Substitutions in a minibinder against a DUF1653 domain-containing protein

The surface that the binder covers on this DUF1653 domain-containing protein is mostly helical. It has a nonpolar patch of tryptophan, valine and glycine, with charged side chains around it and a tyrosine and a lysine contributed by strands. All structures and binding effects here are computed, and none has been measured.

The target sequence: MDDARIKAQKDAQGWASVMAGNVYRHFKGGLYVVQGVAVHSETAELLVIYTSKDDPRKMWARPLEMFVSSVDKKKYPRAKQKKRFEKVKAVRNE

The starting binder, a helical design of 72 residues: SESKMDLLEELFTAILKVKIEAGVDTLVGGLVKMTNKQLIKFIKDYLKEYGHKMTKKTVKEFKKLIKKFAAL

In silico complex, binder last:
Amino acid sequence: MDDARIKAQKDAQGWASVMAGNVYRHFKGGLYVVQGVAVHSETAELLVIYTSKDDPRKMWARPLEMFVSSVDKKKYPRAKQKKRFEKVKAVRNE
Amino acid sequence: SESKMDLLEELFTAILKVKIEAGVDTLVGGLVKMTNKQLIKFIKDYLKEYGHKMTKKTVKEFKKLIKKFAAL
Repeated sequence: MDDARIKAQKDAQGWASVMAGNVYRHFKGGLYVVQGVAVHSETAELLVIYTSKDDPRKMWARPLEMFVSSVDKKKYPRAKQKKRFEKVKAVRNE
Repeated sequence: SESKMDLLEELFTAILKVKIEAGVDTLVGGLVKMTNKQLIKFIKDYLKEYGHKMTKKTVKEFKKLIKKFAAL
């Protein structure tokens, strides 16, 4: 495993620590749960691994840069959210 | 209200923008262990070192994060 893949594994762990287990709303309306962040074995690219909230058997992978990117307002001018996936914040349990 | 982990996700995303905009490769894995004070220092140092390579919007994002971590 080369240095790039070793560094990517450390970063994937960091990203997973802030994303995994959280629910995200896709700008087209779906809810998804991030399961983890994987390193693409050939390219070292980080991939967010997530499932549909309504059917956890539906598993998806998306490049991290695309998962955290903003909605293209030229293509989707009526989109209500700025980010393609927005975290659904937990209700506080105090 | 935003948790520390929410703010770390925002910080990681802003750092990723600097990689995309300017080719600066910054490892984020070690930031998870830092205290709020250490994260504020990191962001201030990061702006000093790389701010000239950032868009004005990205600089503003880092400045907002400093305020948010300070308010935790």

The binder's first helix lays Leu8, Phe12, Thr13 and Leu16 across target Gly14, Trp15, Val18, Glu65 and Val68, while its Asp6 and Glu9 pair with target Lys87. The following loop and second helix meet target Lys7, Asp11 and the edge of the patch. Every substitution is in the binder, and each mutant is made from and compared with the current lead, initially this starting design.

Q: Do Phe12Glu and Thr26Gly leave the binder's affinity intact?

A: No, predicted affinity drops sharply, and no reliable bound structure emerges. Phe12 covers target Gly14, Trp15 and Val18, whereas Thr26 only grazes target Asp11. Burying a charge against that nonpolar patch is the likelier problem, though glycine may also loosen the loop.

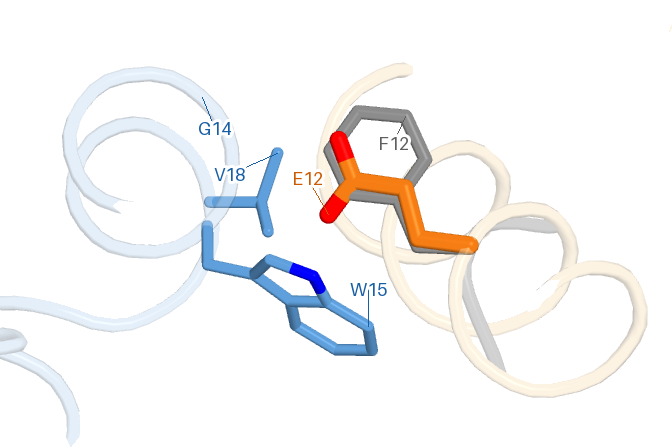
Phe12Glu, overlaid on the earlier pose, with the old side chain gray, the new one orange, and target Gly14, Trp15 and Val18 blue. Each close-up shows one of several predicted models, with close polar atoms joined by dashes; the text counts only contacts that most of the models share.

Q: Should we expect Phe12Leu with Thr13Phe to boost binding?

A: No, expect a decline. Leu12 keeps only Trp15 of the three target partners of Phe12. Phe13 adds target Trp15 to threonine's contact with Val68, but binder Leu8 leaves target Val18 and Glu9 stops packing against target Tyr24. The bulky ring may disturb how the helix sits.

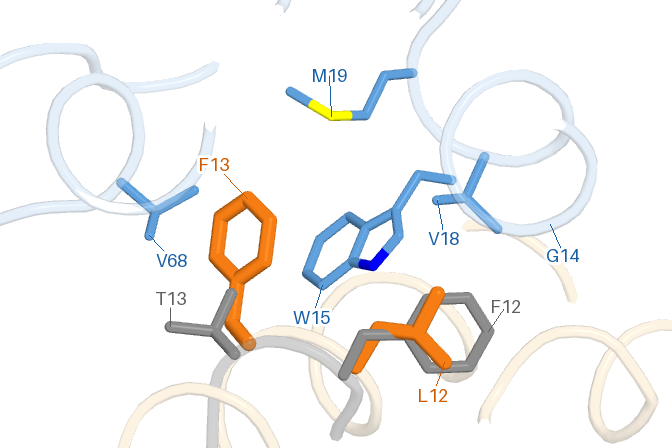
Phe12Leu and Thr13Phe with target Gly14, Trp15, Val18, Met19 and Val68.

Q: Is the effect of Glu2Asp with Phe12Leu positive, negative or null?

A: Null, in the prediction. Neither acid at position 2 holds on to the target. Leu12 again touches only target Trp15, while binder Met5 picks up target Val18. Leucine seems an adequate substitute, which points to Thr13Phe as the trouble in the previous mutant.

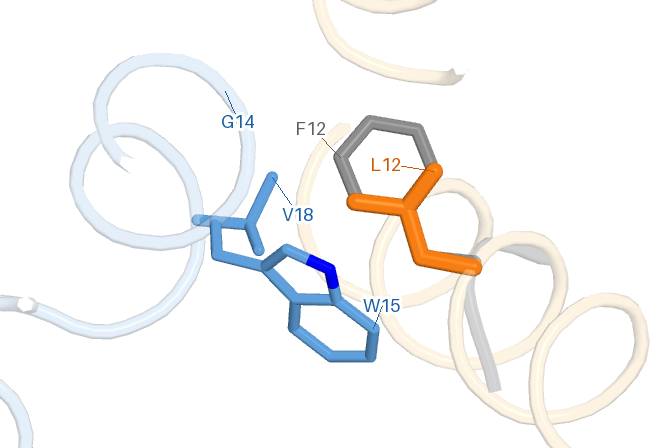
Phe12Leu beside target Gly14, Trp15 and Val18.

Q: Could you say whether Ser1Glu with Phe12Leu is favourable for binding?

A: It is predicted to be neutral. Ser1 has no lasting contact, and Glu1 merely brushes target Lys89. Once more Leu12 rests on target Trp15 and Met5 reaches target Val18, so position 12 apparently need not be aromatic.

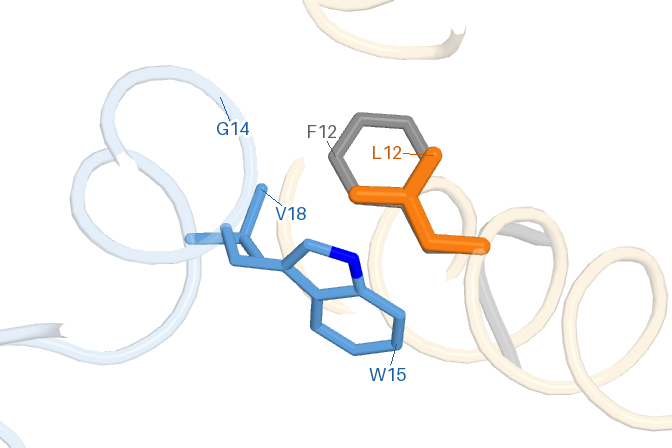
Phe12Leu with target Gly14, Trp15 and Val18.

Q: Is the Leu8Ser, Phe12Ser mutant a weaker or stronger partner?

A: Far weaker, the modelling suggests, with no dependable pose. Both original residues lie against target Val18, and Phe12 also covers target Gly14 and Trp15. Two small polar side chains probably leave too little nonpolar surface to hold the patch.

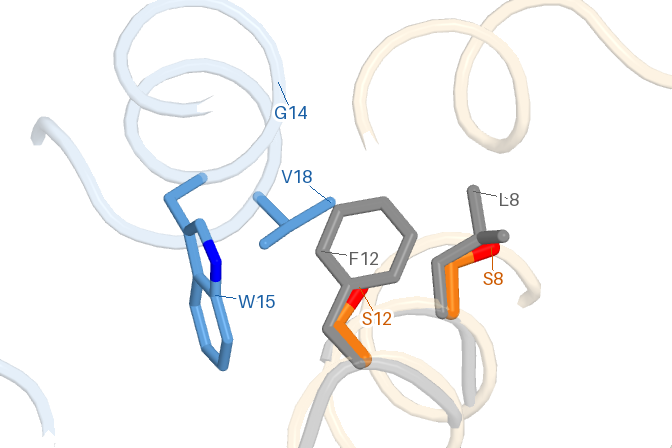
Leu8Ser and Phe12Ser, overlaid on the earlier pose, with target Gly14, Trp15 and Val18.

Q: Does affinity survive Leu27Ile with Glu49Lys?

A: Yes, computed affinity is about the same. Isoleucine leans on target Lys7 as leucine does, and position 49, in the third helix, has no stable contact with either charge. Binder Gly29 loses its backbone hydrogen bond to target Asp11 at no evident cost.

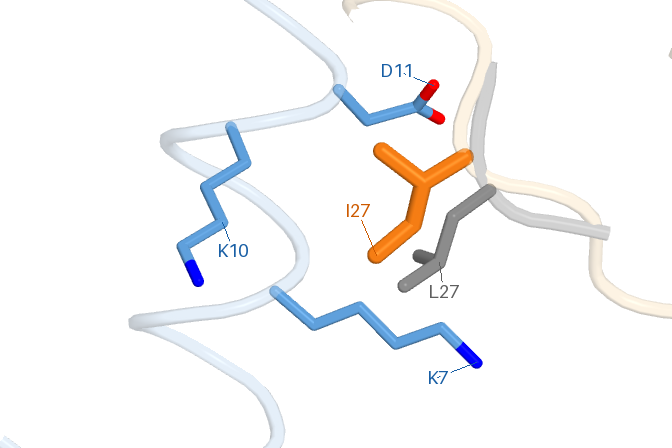
Leu27Ile near target Lys7, Lys10 and Asp11.

Q: Is a boost likely from Glu9Val with Leu27Met?

A: No, a decline is predicted. Glu9 packs against target Val18 and Tyr24, hydrogen-bonds to the tyrosine and forms a salt bridge with target Lys87. Valine retains only Val18. Met27 keeps target Lys7 and adds Lys10, so the missing polar contacts at position 9 are the more plausible cause.

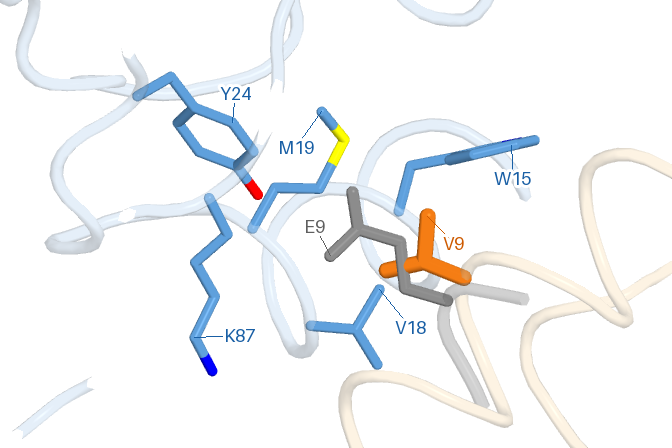
Glu9Val with target Val18, Tyr24 and Lys87.

Q: What sign does the effect of Glu9Phe with Phe12Val take?

A: Strongly negative in the calculation, which finds no convincing complex. Phenylalanine cannot reproduce the bonds from Glu9 to target Tyr24 and Lys87, and a short, branched valine probably covers target Trp15 and its neighbours poorly. Their shares of the loss cannot be separated.

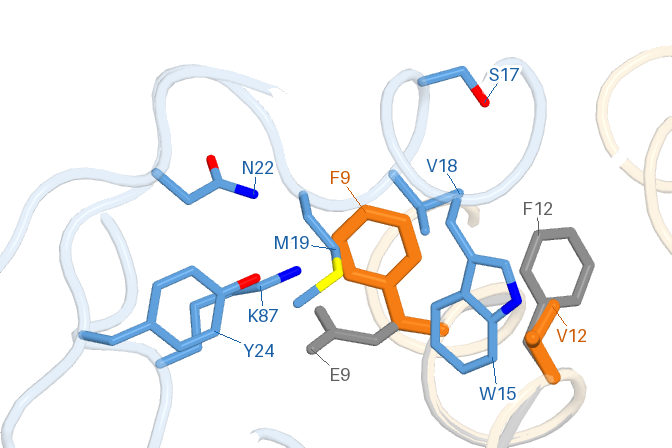
Glu9Phe and Phe12Val, overlaid on the earlier pose, with target Trp15, Val18, Tyr24 and Lys87.

Q: Would you call Glu9Gln with Leu16Arg a favourable change?

A: No, it is predicted to be very unfavourable. Gln9 keeps the hydrogen bond to target Tyr24 but has no charge to pair with target Lys87. Arg16 gains a salt bridge to target Glu65 and touches Leu64, yet gives up leucine's contact with target Trp15. The binder's second helix also loses contacts. A new ion pair apparently cannot repay all this.

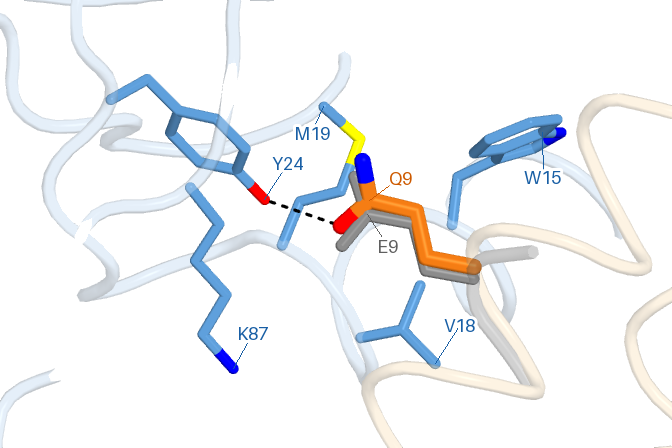
Glu9Gln with target Val18, Tyr24 and Lys87.

Q: Do Leu27Asp and Asn36Pro make a weaker or a stronger partner?

A: Stronger, by prediction, and this mutant becomes the current lead. Where leucine simply rests on target Lys7, Asp27 forms a salt bridge, although it also sits near the like charge of target Asp11, and the backbone hydrogen bonds to Asp11 disappear. Position 36 has no regular target contact, but proline might steady the start of the third helix. Either substitution could supply the gain.

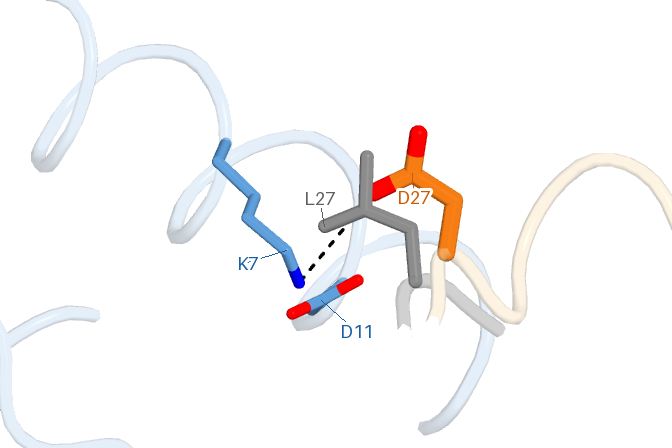
Leu27Asp with target Lys7 and Asp11.

Q: Is affinity left intact by Asp6Phe with Glu9Gln?

A: No, predicted affinity drops. Both acids form salt bridges with target Lys87 in the current lead. Phe6 now only packs against that lysine, and Gln9 hydrogen-bonds to it and to target Tyr24. Contact persists, but neutral partners probably serve a lysine less well.

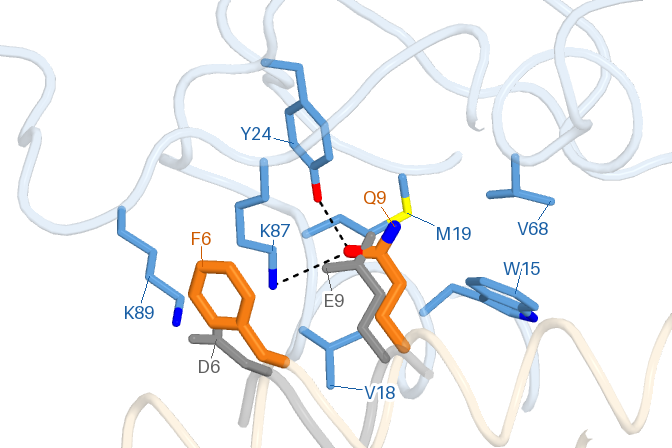
Asp6Phe and Glu9Gln with target Val18, Tyr24 and Lys87.

Q: Should we expect better binding from Leu8Ile with Leu16Asn?

A: No, expect a steep decline. Ile8 preserves the contact with target Val18. Leu16 sits against target Trp15, Leu64 and Glu65, which the shorter, polar asparagine hardly reaches, and binder Thr13 loses target Val68. As with arginine, removing this leucine looks costly despite a new salt bridge, here from binder Lys19 to target Glu65.

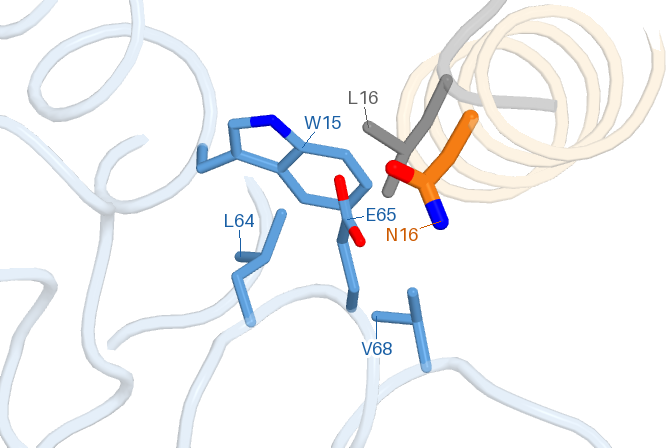
Leu16Asn with target Trp15, Leu64, Glu65 and Val68.

Q: Is the effect of Glu2Ala with Asp6Pro positive, negative or null?

A: Negative, and by a large predicted margin. Position 2 has no persistent contact before or after. Pro6 only skims target Lys87, so the aspartate's salt bridge is gone. Proline also lacks a backbone amide hydrogen and may distort the first helix.

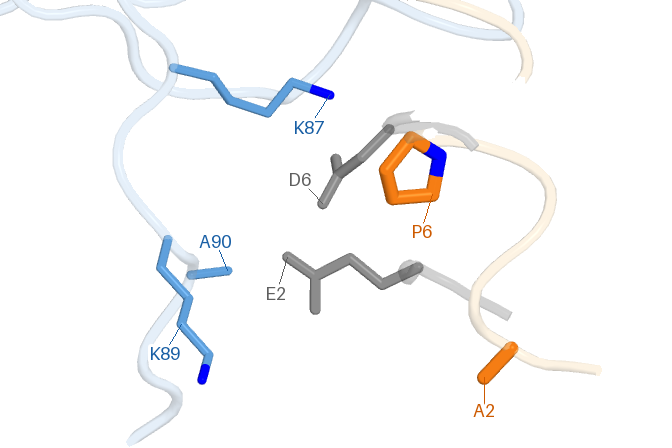
Glu2Ala and Asp6Pro with target Lys87, Lys89 and Ala90.

Q: May I ask whether Met5Asp with Phe12Met favours binding?

A: Yes, it is predicted to be favourable, and both substitutions join the current lead. Asp5 touches target Val18 as Met5 does. Met12 retains target Gly14 and Trp15 but releases Val18, and binder Val28 regains its packing and backbone hydrogen bond with target Asp11. Flexible methionine may let the second helix settle better, though neither substitution is tested alone.

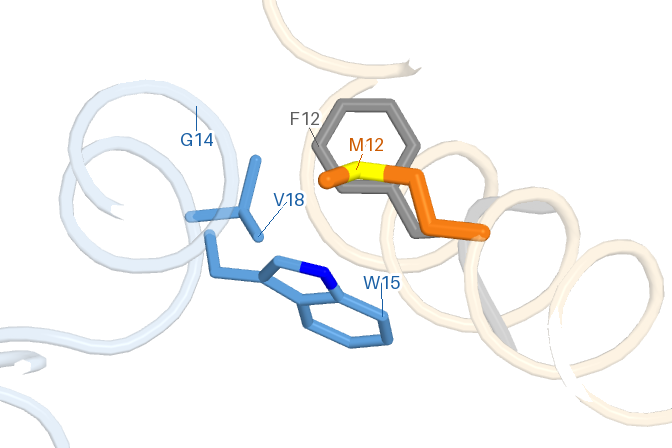
Phe12Met with target Gly14, Trp15 and Val18.

Q: Is the Thr13Ser, Asp25Pro mutant weaker or stronger?

A: Weaker, according to the prediction. Without threonine's methyl group, Ser13 scarcely touches target Val68. In the loop, Asp25 forms a salt bridge with target Lys7 in the current lead, and proline abandons it. Either loss could explain the decline.

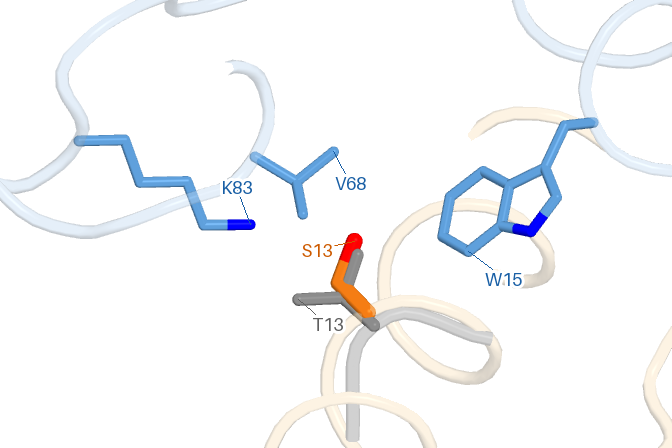
Thr13Ser with target Trp15, Val68 and Lys83.

Q: Do Leu8Ile and Asp27Glu preserve affinity?

A: Yes, predicted affinity is essentially intact, and the current lead stays. Ile8 takes over leucine's contact with target Val18. Glu27 still lies against target Lys7 and near Asp11 but loses the salt bridge, which suggests that this particular bridge is dispensable here.

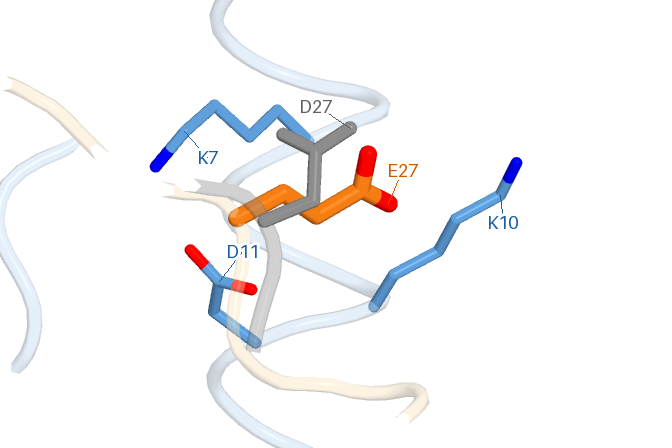
Asp27Glu near target Lys7, Lys10 and Asp11.

Q: Can we expect a boost from Asp5Leu with Met12Val?

A: No, expect a decline. Leu5 adds target Met19 to Val18, but the pose shifts. Val12 trades target Gly14 for Glu65 and Val68 while keeping Trp15, and binder Glu9 moves its salt bridge from target Lys87 to Lys83. The added nonpolar contacts seem not to compensate for displacing the helix.

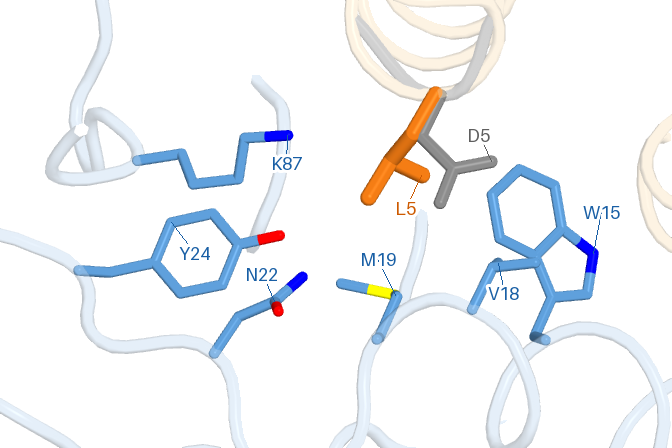
Asp5Leu, with the old binder overlaid on the new pose, near target Val18, Met19, Tyr24 and Lys87.

Q: Which way do Asp6Ile and Thr13Arg move affinity, if at all?

A: Downward, in the prediction. Ile6 exchanges the salt bridge to target Lys87 for packing on Lys89. Arg13 reaches further than threonine, adding target Trp15 and hydrogen bonds to the backbone of target Val68 and Phe85, but it brings a positive charge beside target Lys83. Poorer charge matching may outweigh the extra contacts.

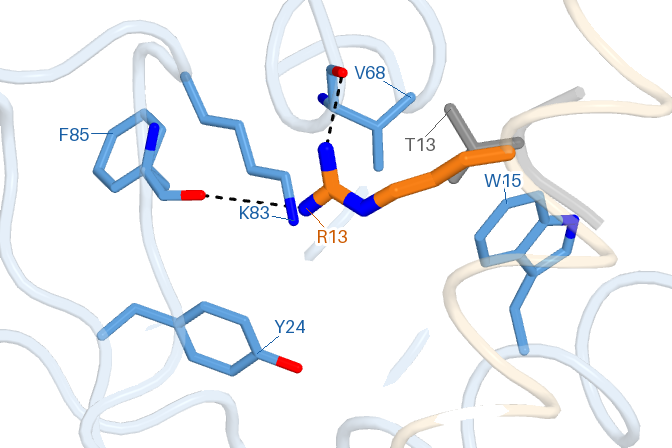
Thr13Arg with target Trp15, Val68, Lys83 and Phe85.

Q: Could you say whether Asp6Gln with Met12Tyr is favourable?

A: It is predicted to be highly unfavourable. Gln6 makes only glancing contact with target Lys87 and Lys89, losing the salt bridge. Tyr12 adds target Val18 to Gly14 and Trp15, but binder Gly29 and Val32 lose target Asp11 and Gly14 respectively. Since phenylalanine fits here, any harm from tyrosine may come from its hydroxyl.

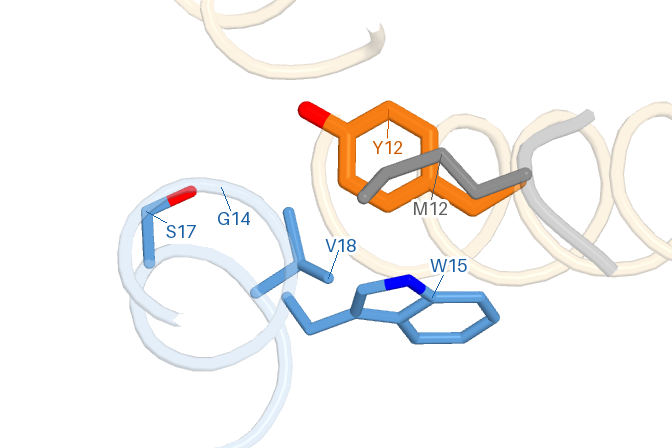
Met12Tyr with target Gly14, Trp15, Ser17 and Val18.

The best design overall carries Met5Asp, Phe12Met, Leu27Asp and Asn36Pro. It is predicted to bind far better than the starting design, with a confidently modelled interface.

Its sequence: SESKDDLLEELMTAILKVKIEAGVDTDVGGLVKMTPKQLIKFIKDYLKEYGHKMTKKTVKEFKKLIKKFAAL

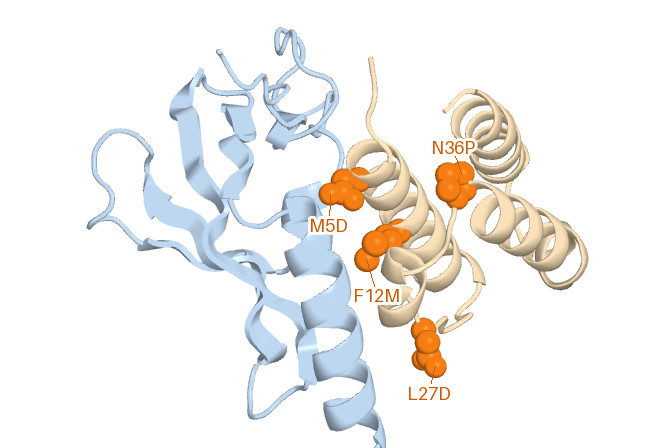
The whole final complex, with the target pale blue, the binder pale orange, and side chains that differ from the start as orange spheres.

So what does this target want? The predictions favor nonpolar side chains along the binder's first helix: leucine or isoleucine at position 8 for target Val18, methionine at 12 for target Gly14 and Trp15 (phenylalanine and leucine also serve), and leucine at 16 beside target Glu65. Threonine suits position 13, against target Val68.

Around that core they favor acids: binder Asp6 and Glu9 for target Lys87, with Glu9 also bonding to target Tyr24, and Asp25 and Asp27 near target Lys7, although position 27 is fairly tolerant. The backbone of binder Val28 and Gly29 meets target Asp11, and Val32 covers target Gly14.

The predictions argue against uncharged replacements at positions 6 and 9, glutamate, serine, valine or tyrosine at 12, bulky residues at 13, and polar ones at 16. Because every mutant pairs two substitutions, these preferences are inferences, firmest where a position gives the same answer with different companions.